# Editing a minibinder against an NTF2-like protein

The target is a nuclear transport factor 2 family protein from Gammaproteobacteria, and the binder is an 82-residue minibinder. All the structures and all the binding outcomes below come from computer prediction; none was measured in an assay.

Target sequence: MYRIFLTLLLQFVVSINSQASTEVEVFEPIDKLFAAISNVKHQDMRATVTESFVLLEDGEVWTIEDLISVVSPSEYARTNFFSIINIETMNDIALVNYWNKANFDNKKSSEDVIWLESAVIKKVNGMWLILQMHSTRLEPNAVSENVVFTQQKI

Starting design: QKSRRLREIEETVERGIEEALRDPEVQRVLEENFTPEEQEEVIAKLRRILVRLKEKFGGSDDVEVAARAFKKFLIKIARRKQ

Here is the predicted structure of the unmutated complex.
Amino acid sequence: MYRIFLTLLLQFVVSINSQASTEVEVFEPIDKLFAAISNVKHQDMRATVTESFVLLEDGEVWTIEDLISVVSPSEYARTNFFSIINIETMNDIALVNYWNKANFDNKKSSEDVIWLESAVIKKVNGMWLILQMHSTRLEPNAVSENVVFTQQKI
Amino acid sequence: QKSRRLREIEETVERGIEEALRDPEVQRVLEENFTPEEQEEVIAKLRRILVRLKEKFGGSDDVEVAARAFKKFLIKIARRKQ
């Protein structure tokens, strides 16, 4: 009886850790993309996405090179915060829905800008990369009161 | 009320567009692919787009970056129009 129960308990714990580790891995390229933007590291931006990456925003279709073309040094320090709505992983594809907040600070002023985003993440040669992102810029009053943002870990 | 950063981005984009409009290749692309009314519309569209992209991804004060991005995106739009 104890051996069967212990075996099931160990399987449950391993399953929980595997799920949490997979969700961290799936979200990592999103974390890295925005950290690369904050640090103005163009090659690091390219490394987070697939060759066919697109961003769908504001009625337009953007490539990674389109994004890179506007990423340059700024007097504002940029920090991103995320709130994951859900992640669903099926084989080598993951769907991620999340809130994205960027804080911009230049010691004189500080402001937040918020988007509601979804991403398709694809595992390519053992690495999770962003295949597609859709983003909608929000007015501050459009954000649900119970959204809790967590600072990105990079 | 419009933030200081957003106002700075808008100013940078406007200066970038002014610089890009002095580029002979930009002038040719506009003249060859757009009527005068369409030129006003595409410039207004690209101004809005550049502000949005720079707000999300970019630096707020680099006029040369804005000018190069304007030219790149204008050519992209002109090619879709055929």
């Amino acid at each position: 009886m104890y051996r069967i129960f212990l075996t099931l308990l160990l399987q449950f714990v391993v399953s929980i850790n595997s799920q949490a580790s997979t969700e961290v891995e799936v979200f990592e390229p999103i974390d890295k993309l925005f950290a690369a933007i904050s640090n103005v590291k163009h090659q690091d931006m390219r490394a987070t996405v697939t060759e066919s990456f697109v961003l769908l925003e504001d009625g337009e279709v953007w490539t990674i090179e389109d994004l890179i073309s506007v990423v340059s040094p700024s007097e504002y320090a940029r920090t991103n915060f995320f709130s994951i709505i859900n992640i669903e992983t099926m084989n080598d594809i993951a769907l991620v829905n999340y809130w994205n907040k960027a804080n911009f600070d230049n010691k004189k002023s500080s402001e937040d800008v918020i988007w509601l985003e979804s991403a398709v993440i694809k595992k390519v040669n053992g690495m999770w990369l962003i295949l597609q992102m859709h983003s909608t810029r929000l007015e501050p009053n459009a954000v649900s009161e119970n959204v809790v943002f967590t600072q990105q870990k990079i | 009320q419009k933030s200081r950063r957003l106002r700075e981005i808008e100013e940078t984009v406007e200066r970038g567009i002014e610089e890009a409009l002095r580029d002979p290749e930009v002038q040719r692309v506009l003249e060859e692919n757009f009527t005068p009314e369409e030129q006003e519309e595409v410039i207004a569209k690209l101004r809005r787009i550049l502000v949005r992209l720079k707000e999300k991804f970019g630096g707020s004060d680099d006029v040369e970056v804005a000018a190069r991005a304007f030219k790149k995106f204008l050519i992209k739009i002109a090619r879709r129009k055929q």

The starting design sat on the target mainly through its helices 1, 3 and 4. At the centre of the modelled interface, binder F57 on helix 3 packed against the target's I37, L55 and L67, while binder L53 and F73 covered the target's W62, with L53 also reaching V70. Acidic target residues surrounded this greasy patch, and basic binder residues met them: R5 paired with E111, K45 and R80 with E60, and K72 and K76 with D66. Binder E55 paired with the target's R137.

Each mutant was built on the best design so far, the template, and replaced it only if predicted to bind better.

## R4->K, E8->R and K76->Y

Predicted binding affinity following R4->K, E8->R and K76->Y turned out lower, so the template stayed as it was. On helix 4, K76 had formed a salt bridge with the target's D66 and a hydrogen bond to the backbone of V61; the tyrosine kept neither. On helix 1, R4 had sat near the target's K108, a like charge, and its lysine replacement only grazed the target's Y76. E8 had hydrogen-bonded to that same Y76 despite lying near acidic E75, but the new arginine settled on nothing. The lost positive charge opposite D66 may explain the drop, though the three edits were not separated.

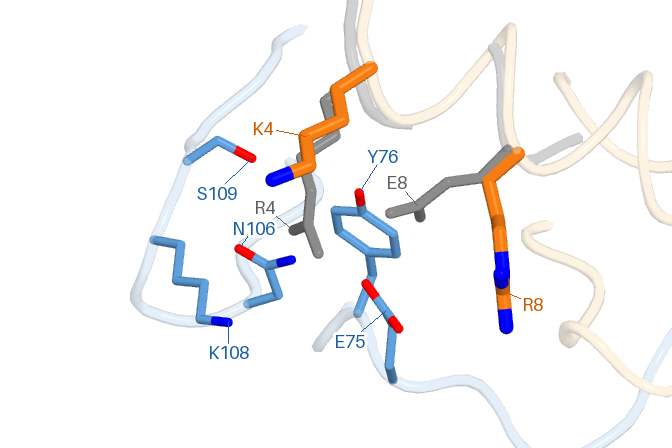
Close-up of R4->K and E8->R, with the old side chains gray, the new ones orange, and the target's E75, Y76 and K108 among the residues in blue. Each close-up shows one of several predicted models, with close polar atoms joined by dashes; only those that persist from model to model count as bonds in the text.

## R5->K, L53->I and D61->N

In the mutant carrying R5->K, L53->I and D61->N, recognition of the target was predicted to be poorer than in the template, which was kept. R5, on helix 1, had packed against the target's Y76, F104 and E111 and formed a salt bridge with E111. Lysine kept the two aromatic contacts but lost E111. On helix 3, I53 still covered W62 and V70 and added E57. In the loop before helix 4, N61 removed a like charge near the target's E75. The lost salt bridge is the likeliest cost, but the edits came as a set.

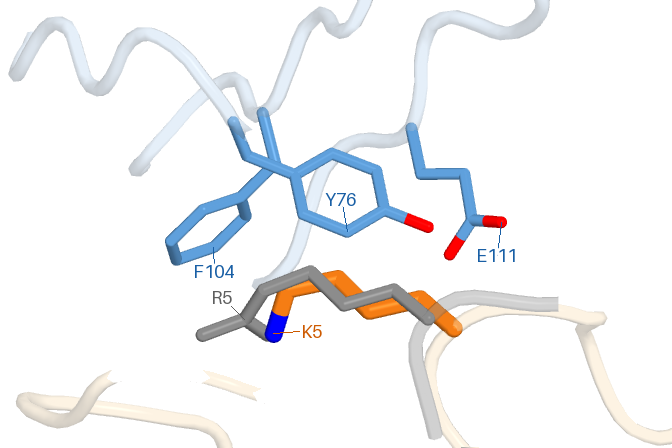
Close-up of R5->K beside the target's Y76, F104 and E111.

## S3->E and K45->L

Relative to the template, S3->E with K45->L made the binder a poorer predicted binder of the target, and neither edit was carried forward. S3, in the loop ahead of helix 1, had hydrogen-bonded to the target's E111; the glutamate made only marginal contact there. Nearby, R5 lost its salt bridge to E111 and kept only a backbone hydrogen bond. On helix 3, K45 had paired with the target's E60, which leucine merely brushed. Both edits made the binder less positive beside an acidic target residue, which probably counted against the pair.

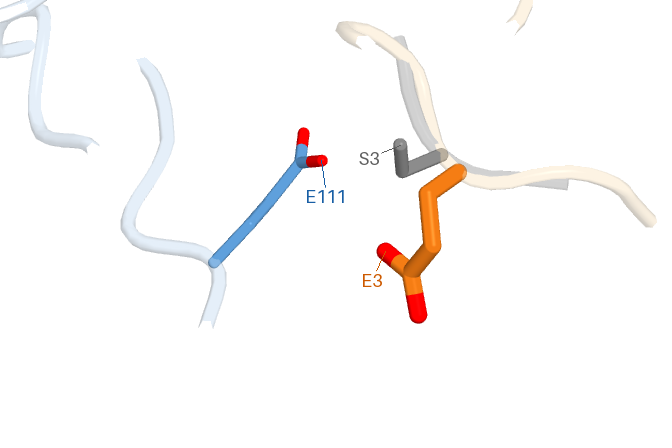
Close-up of S3->E beside the target's E111.

## L53->N, K72->I and K76->P

Given L53->N, K72->I and K76->P, the binder would likely bind the target much worse, and the template was retained. N53, on helix 3, still lay against the target's W62 and V70, but with a polar side chain. On helix 4, K72 and K76 had both formed salt bridges with D66. I72 kept only slight contact with D66 and S69, and P76 had none. Losing both charges that faced D66 plausibly contributed to the large drop, but the share due to each edit is unknown.

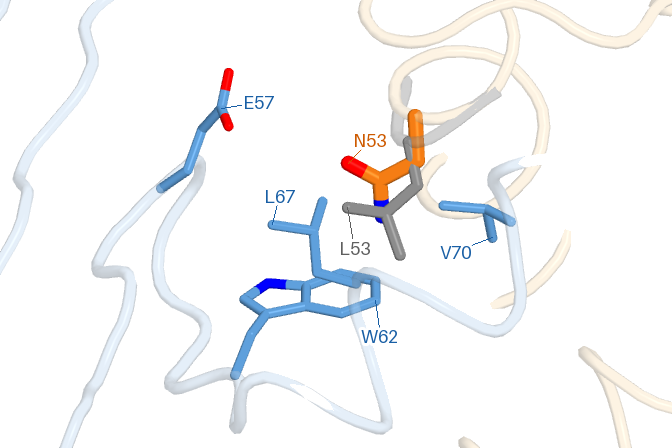
Close-up of L53->N, with the target's E57, W62, L67 and V70.

## K56->A and S60->A

Predicted binding affinity following K56->A and S60->A turned out higher, and both edits were carried into a new template. K56, on helix 3, had packed against the target's E57 and W115, formed a salt bridge with E117 and hydrogen-bonded to S135. Alanine gave up all of these except the packing on W115, while the backbone hydrogen bond to R78 remained. In the loop before helix 4, S60 had packed against the target's Y76, and A60 touched it only lightly. The contacts do not explain the gain, since most of the changes were losses.

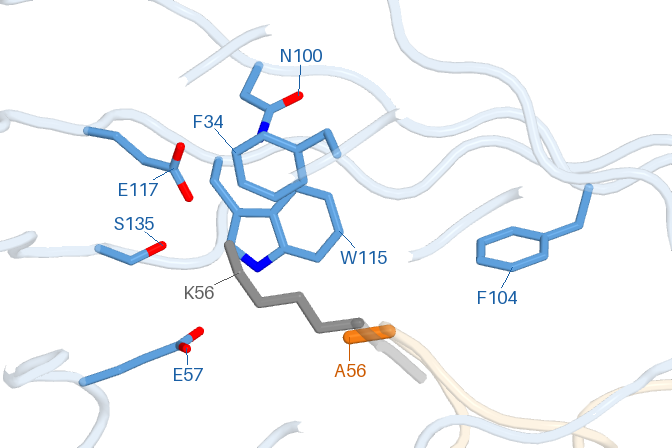
Close-up of K56->A, with the target's E57, W115, E117 and S135 among the residues drawn.

## A56->K and R80->M

In the mutant with A56->K and R80->M, recognition of the target was predicted to be poorer than in the template, so A56 and R80 stayed. The lysine on helix 3 recovered its salt bridge with the target's E117 and its hydrogen bond to S135. On helix 4, M80 could not replace the salt bridge R80 had made with E60, although binder R48 formed one there instead. K76 also lost its hydrogen bond to the backbone of V61. The contacts regained at position 56 evidently did not make up for the rest, but the pair leaves open which edit did the harm.

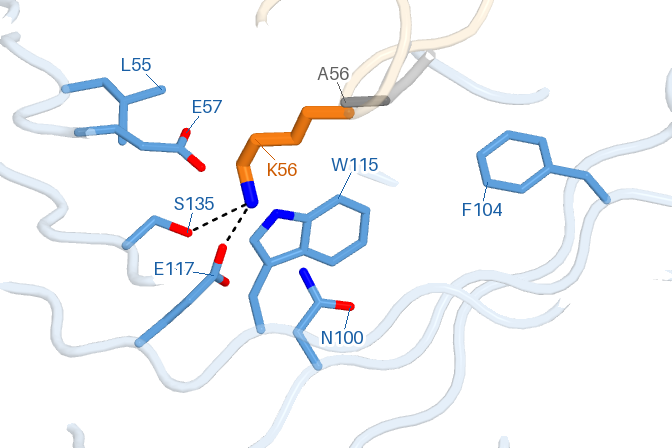
Close-up of A56->K, with the target's E57, W115, E117 and S135 among the residues drawn.

## E55->N and A69->G

Relative to the template, E55->N with A69->G made the binder a roughly equivalent predicted binder of the target, and the template was left unchanged. E55, on helix 3, had formed a salt bridge with the target's R137; asparagine replaced it with a hydrogen bond. On helix 4, A69 had made only slight contact with S69 and V70, which glycine lost. Binder R52 gained a salt bridge with the target's E57. Keeping a polar partner for R137 may be why so little changed.

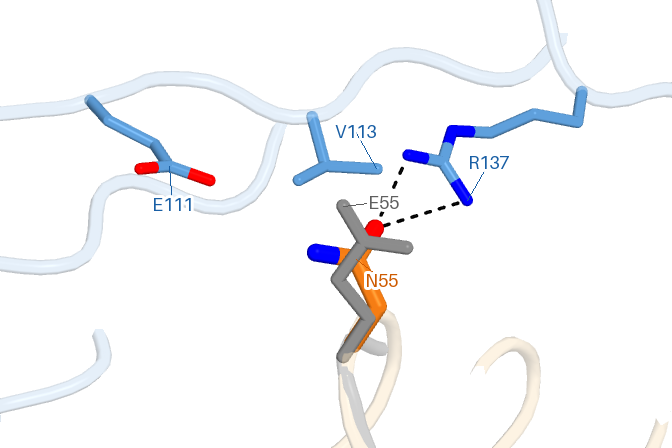
Close-up of E55->N, with the target's E111, V113 and R137.

## L50->F and F73->I

If the binder were given L50->F and F73->I, it would likely bind the target much worse; the template held. On helix 3, L50 had only skimmed the target's V70, and phenylalanine packed against it properly. On helix 4, F73 had covered W62, D66 and V70. Isoleucine kept the first two but lost V70, and binder V65 lost V70 as well. The smaller, non-aromatic side chain at position 73 may have covered the greasy patch less well, though L50->F could also have done damage.

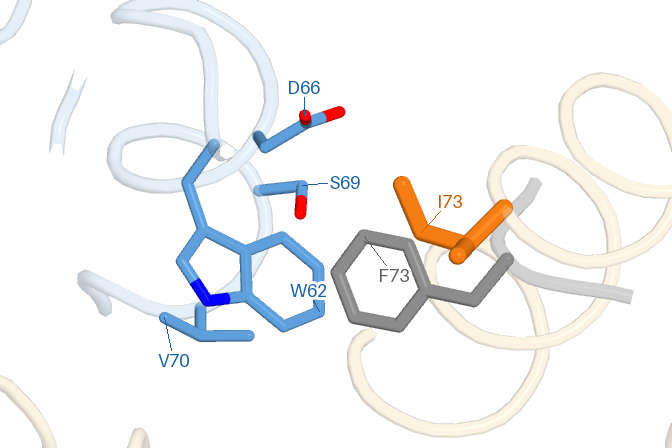
Close-up of F73->I, with the target's W62, D66, S69 and V70.

## E8->S and V65->R

Predicted binding affinity following E8->S and V65->R turned out about the same, and neither edit was adopted. On helix 1, S8 gave up the hydrogen bond to the target's Y76 and also removed a negative charge from near E75. At the start of helix 4, V65 had packed against V70 and S72; arginine kept both and added S69. Arginine's long side chain can still cover a nonpolar neighbour, which may be why this position tolerated it.

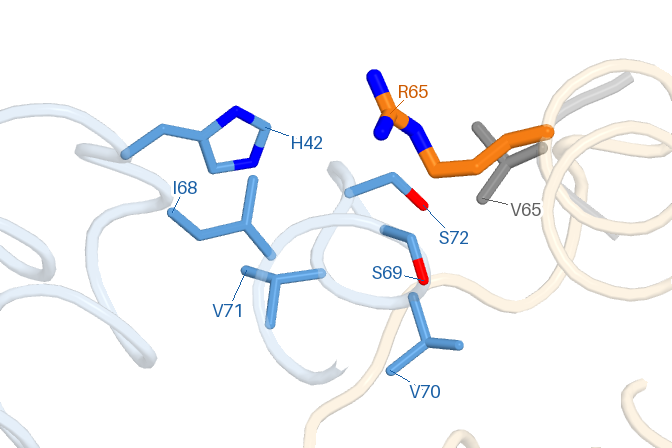
Close-up of V65->R, with the target's S69, V70 and S72 among the residues drawn.

## S3->G, R5->F and F57->L

In the S3->G, R5->F and F57->L mutant, recognition of the target was predicted to be poorer than in the template, which remained in place. G3 still reached the target's E111, now through its backbone. F5 kept the packing against Y76, F104 and E111 and added a backbone hydrogen bond to E111, but could not form the salt bridge. On helix 3, L57 held all four of phenylalanine's contacts, with I37, L67, V70 and V71. The missing salt bridge at position 5 is the clearest loss, though three edits changed together.

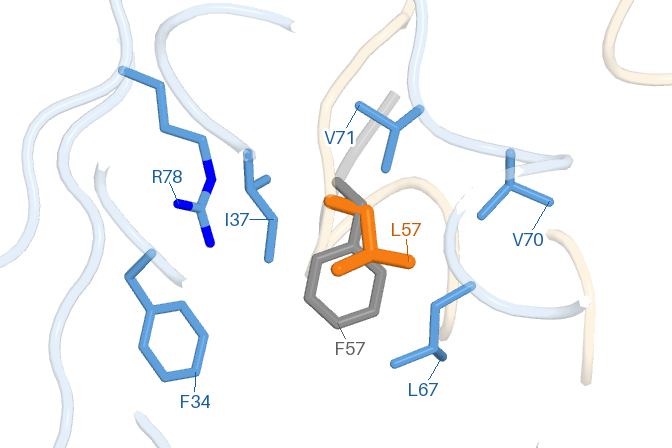
Close-up of F57->L, with the target's I37, L67, V70 and V71 among the residues drawn.

## K72->R, F73->W and K76->L

Relative to the template, K72->R, F73->W and K76->L together made the binder a poorer predicted binder of the target, and none was kept. All three sit on helix 4. R72 preserved the salt bridge with the target's D66 and also lay against E65. W73 kept phenylalanine's contacts with W62, D66 and V70 and added a hydrogen bond to D66. L76, however, lost both the salt bridge with D66 and the hydrogen bond to the backbone of V61. A nonpolar side chain cannot answer D66's charge, so K76->L is the likeliest culprit, though not a proven one.

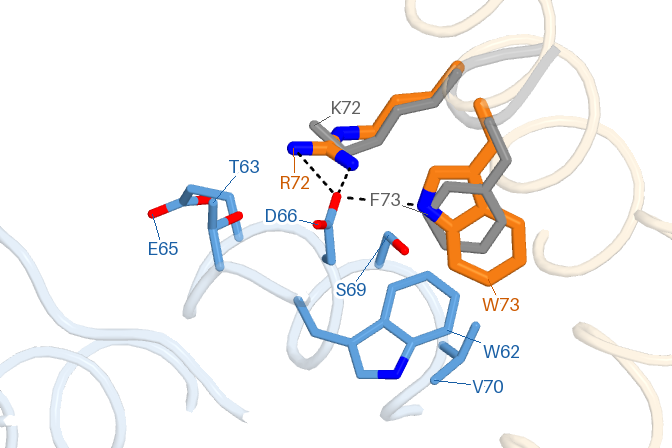
Close-up of K72->R and F73->W, with the target's W62, E65, D66 and V70 among the residues drawn.

## F57->D and V65->H

Given F57->D and V65->H, the binder would likely bind the target far worse, and the template stood. F57 had filled a nonpolar patch formed by the target's I37, L67, V70 and V71; aspartate kept only V71. H65 held on to S72 but lost V70. A small, charged side chain is poorly suited to such greasy surroundings, which probably accounts for much of the loss, although V65->H came with it.

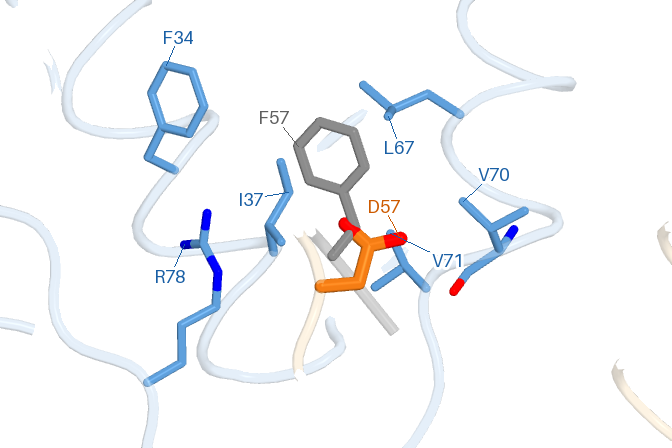
Close-up of F57->D, with the target's I37, L67, V70 and V71 among the residues drawn.

## L50->D, E55->D and F73->W

Predicted binding affinity following L50->D, E55->D and F73->W turned out much lower, so the template carried on. D50 made the same slight contact with the target's V70 as leucine had, but with a charged side chain. D55 kept the salt bridge with R137 while lying close to acidic E111. W73 hydrogen-bonded to D66 and touched V70, but lost its packing against W62. Two aspartates, one by a nonpolar residue and one by an acidic one, make an unfavourable combination, though the effects cannot be divided among the edits.

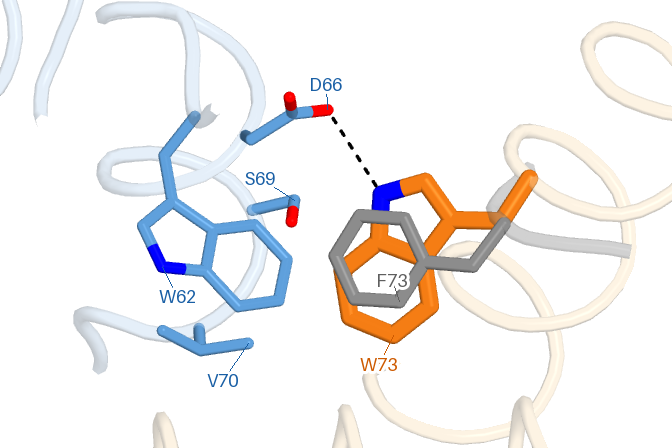
Close-up of F73->W, with the target's W62, D66, S69 and V70.

## E8->F and V65->L

In the mutant with E8->F and V65->L, recognition of the target was predicted to be about equal to that of the template, which was not replaced. F8 found no lasting contact, so the hydrogen bond to the target's Y76 disappeared along with the like charge near E75. L65 packed against S69 and V70 but let go of S72. One nonpolar side chain had replaced another against V70, which fits the small change.

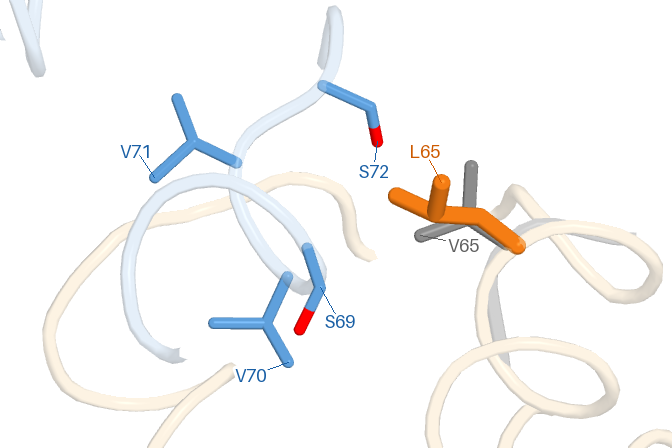
Close-up of V65->L, with the target's S69, V70, V71 and S72.

## L50->M and A56->Y

Relative to the template, L50->M with A56->Y made the binder a poorer predicted binder of the target, and A56 was retained. M50 lost the slight touch on the target's V70. Y56 packed against F34, E57, W115 and S135, hydrogen-bonded to E117 and S135, and kept the backbone hydrogen bond to R78. That is a richer set of contacts than alanine's, so the contacts do not explain the result.

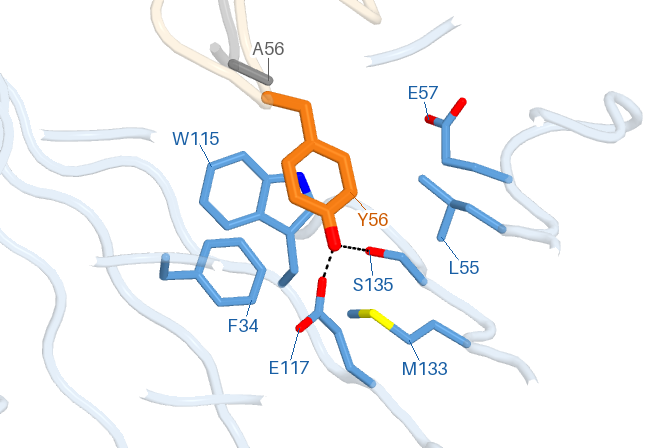
Close-up of A56->Y, with the target's F34, E57, W115, E117 and S135 among the residues drawn.

## R5->Y and K72->M

If the binder were given R5->Y and K72->M, it would likely bind the target worse, and both original residues were kept. Y5 still packed against the target's Y76, F104 and E111, but without the salt bridge to E111. M72 touched S69 and lost D66 entirely. S3 also lost its hydrogen bond to E111. Removing two positive charges that faced acidic residues is a reasonable explanation for the pair, though not for either edit alone.

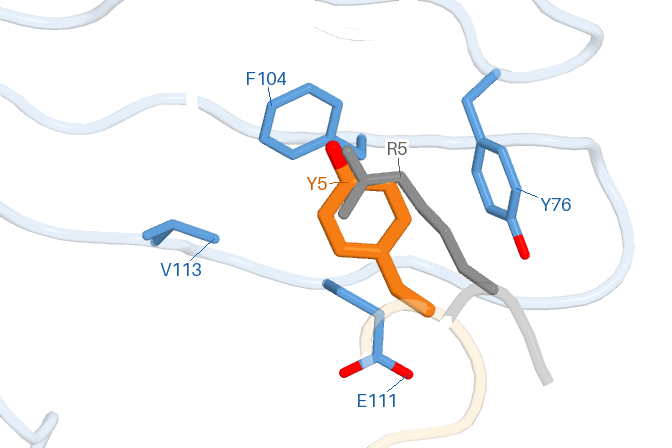
Close-up of R5->Y, with the target's Y76, F104, E111 and V113.

## R5->L and K72->A

Predicted binding affinity following R5->L and K72->A turned out much lower, and the template survived. L5 kept the packing against the target's Y76, F104 and E111 and gained a backbone hydrogen bond to E111, but the salt bridge was gone. A72 was too short to make lasting contact, so D66 lost that partner too. Binder R80 also lost its salt bridge with E60. As before, the loss of positive charge facing acidic residues fits the drop.

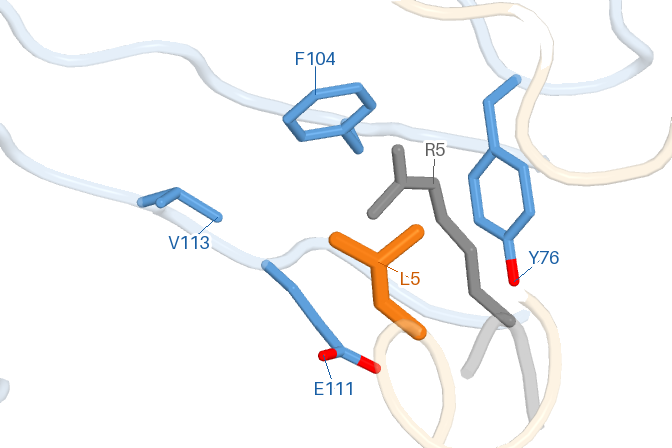
Close-up of R5->L, with the target's Y76, F104, E111 and V113.

## R4->E, K72->R and I77->M

In the R4->E, K72->R and I77->M mutant, recognition of the target was predicted to be improved over the template, and all three edits were carried forward in a new one. On helix 1, E4 removed a positive charge from near the target's K108 and lightly touched Y76. On helix 4, R72 kept the salt bridge with D66 and gained E65 while losing S69, and M77 made slight contact with E60 where isoleucine had made none. Relief of the like charges near K108 may have helped, but the gain belongs to the three edits jointly.

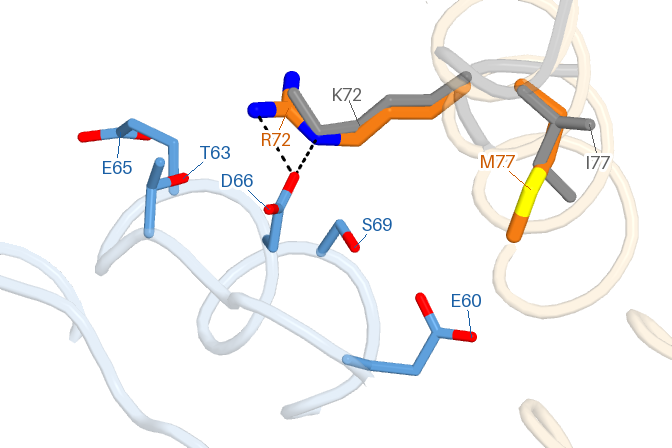
Close-up of K72->R and I77->M, with the target's E60, E65, D66 and S69 among the residues drawn.

## E55->H, G58->Q and F73->K

Relative to the template, E55->H, G58->Q and F73->K made the binder a far poorer predicted binder of the target, and all three were dropped. H55 replaced the salt bridge with R137 by hydrogen bonds to E111 and R137. In the loop after helix 3, Q58 packed against V40 and S74 and hydrogen-bonded to the backbone of the target's Y76. On helix 4, K73 kept W62 but lost D66 and V70. Swapping an aromatic side chain for a charged one on this nonpolar patch probably hurt, whatever the other two edits contributed.

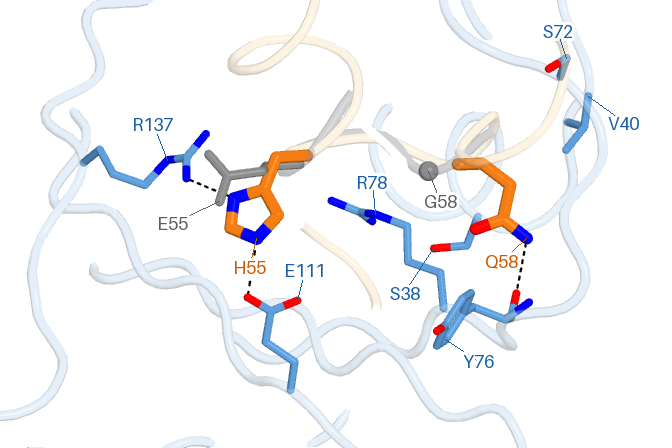
Close-up of E55->H and G58->Q, with the target's V40, Y76, E111 and R137 among the residues drawn.

## The final design

The best design overall was the template carrying R4->E, K56->A, S60->A, K72->R and I77->M, predicted to bind better than the starting design.

Final design: QKSERLREIEETVERGIEEALRDPEVQRVLEENFTPEEQEEVIAKLRRILVRLKEAFGGADDVEVAARAFKRFLIKMARRKQ

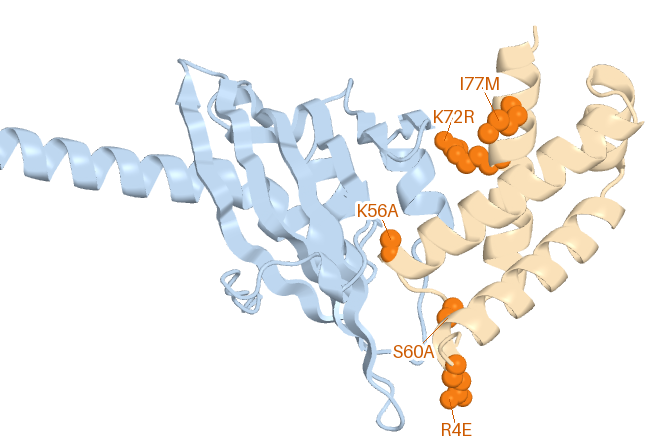
The whole final complex, with the target pale blue, the binder pale orange, and the side chains that differ from the start as orange spheres.

## What this target wants from a binder

The predictions favor a nonpolar core ringed by positive charge. At the core, position 57 needs a large nonpolar side chain: phenylalanine filled the patch around the target's I37 and L67, and aspartate featured in a large loss. Leucine held the same contacts, but in a losing trio, so its merit is unsettled. Position 73 is best left as phenylalanine, since isoleucine, lysine and tryptophan appeared only in losing mutants, always with other edits. Leucine is also the safer choice at 50 and 53, on the same limited evidence.

Around the core, the acidic target residues call for basic partners. Arginine at 5 suits E111: lysine, phenylalanine, tyrosine and leucine there all came in weaker mutants, and all lost the salt bridge. Position 72 wants a positive charge facing D66; arginine appeared in one losing set and one winning set, while isoleucine, methionine and alanine appeared only in losing ones. Lysine at 76 serves both D66 and the backbone of V61, and no replacement matched it. K45 and R80, which face E60, also look worth keeping.

Some positions ask for less. Alanine at 56 was in a winning pair, while lysine and tyrosine made more contacts in losing ones, so a small residue seems preferable there for reasons the contacts do not show. Position 65 accepted arginine or leucine with little change, and 8 accepted serine or phenylalanine. At 55, asparagine was tolerated in place of glutamate, perhaps because it still bonded to R137.

What to avoid is a charged side chain against the nonpolar patch, the loss of a basic residue facing E111, D66 or E60, and extra negative charge beside E111. Nor should contacts be added for their own sake: position 56 shows that a fuller interface is not always predicted to be a better one. Most edits were tried in company, so these remain leanings rather than rules.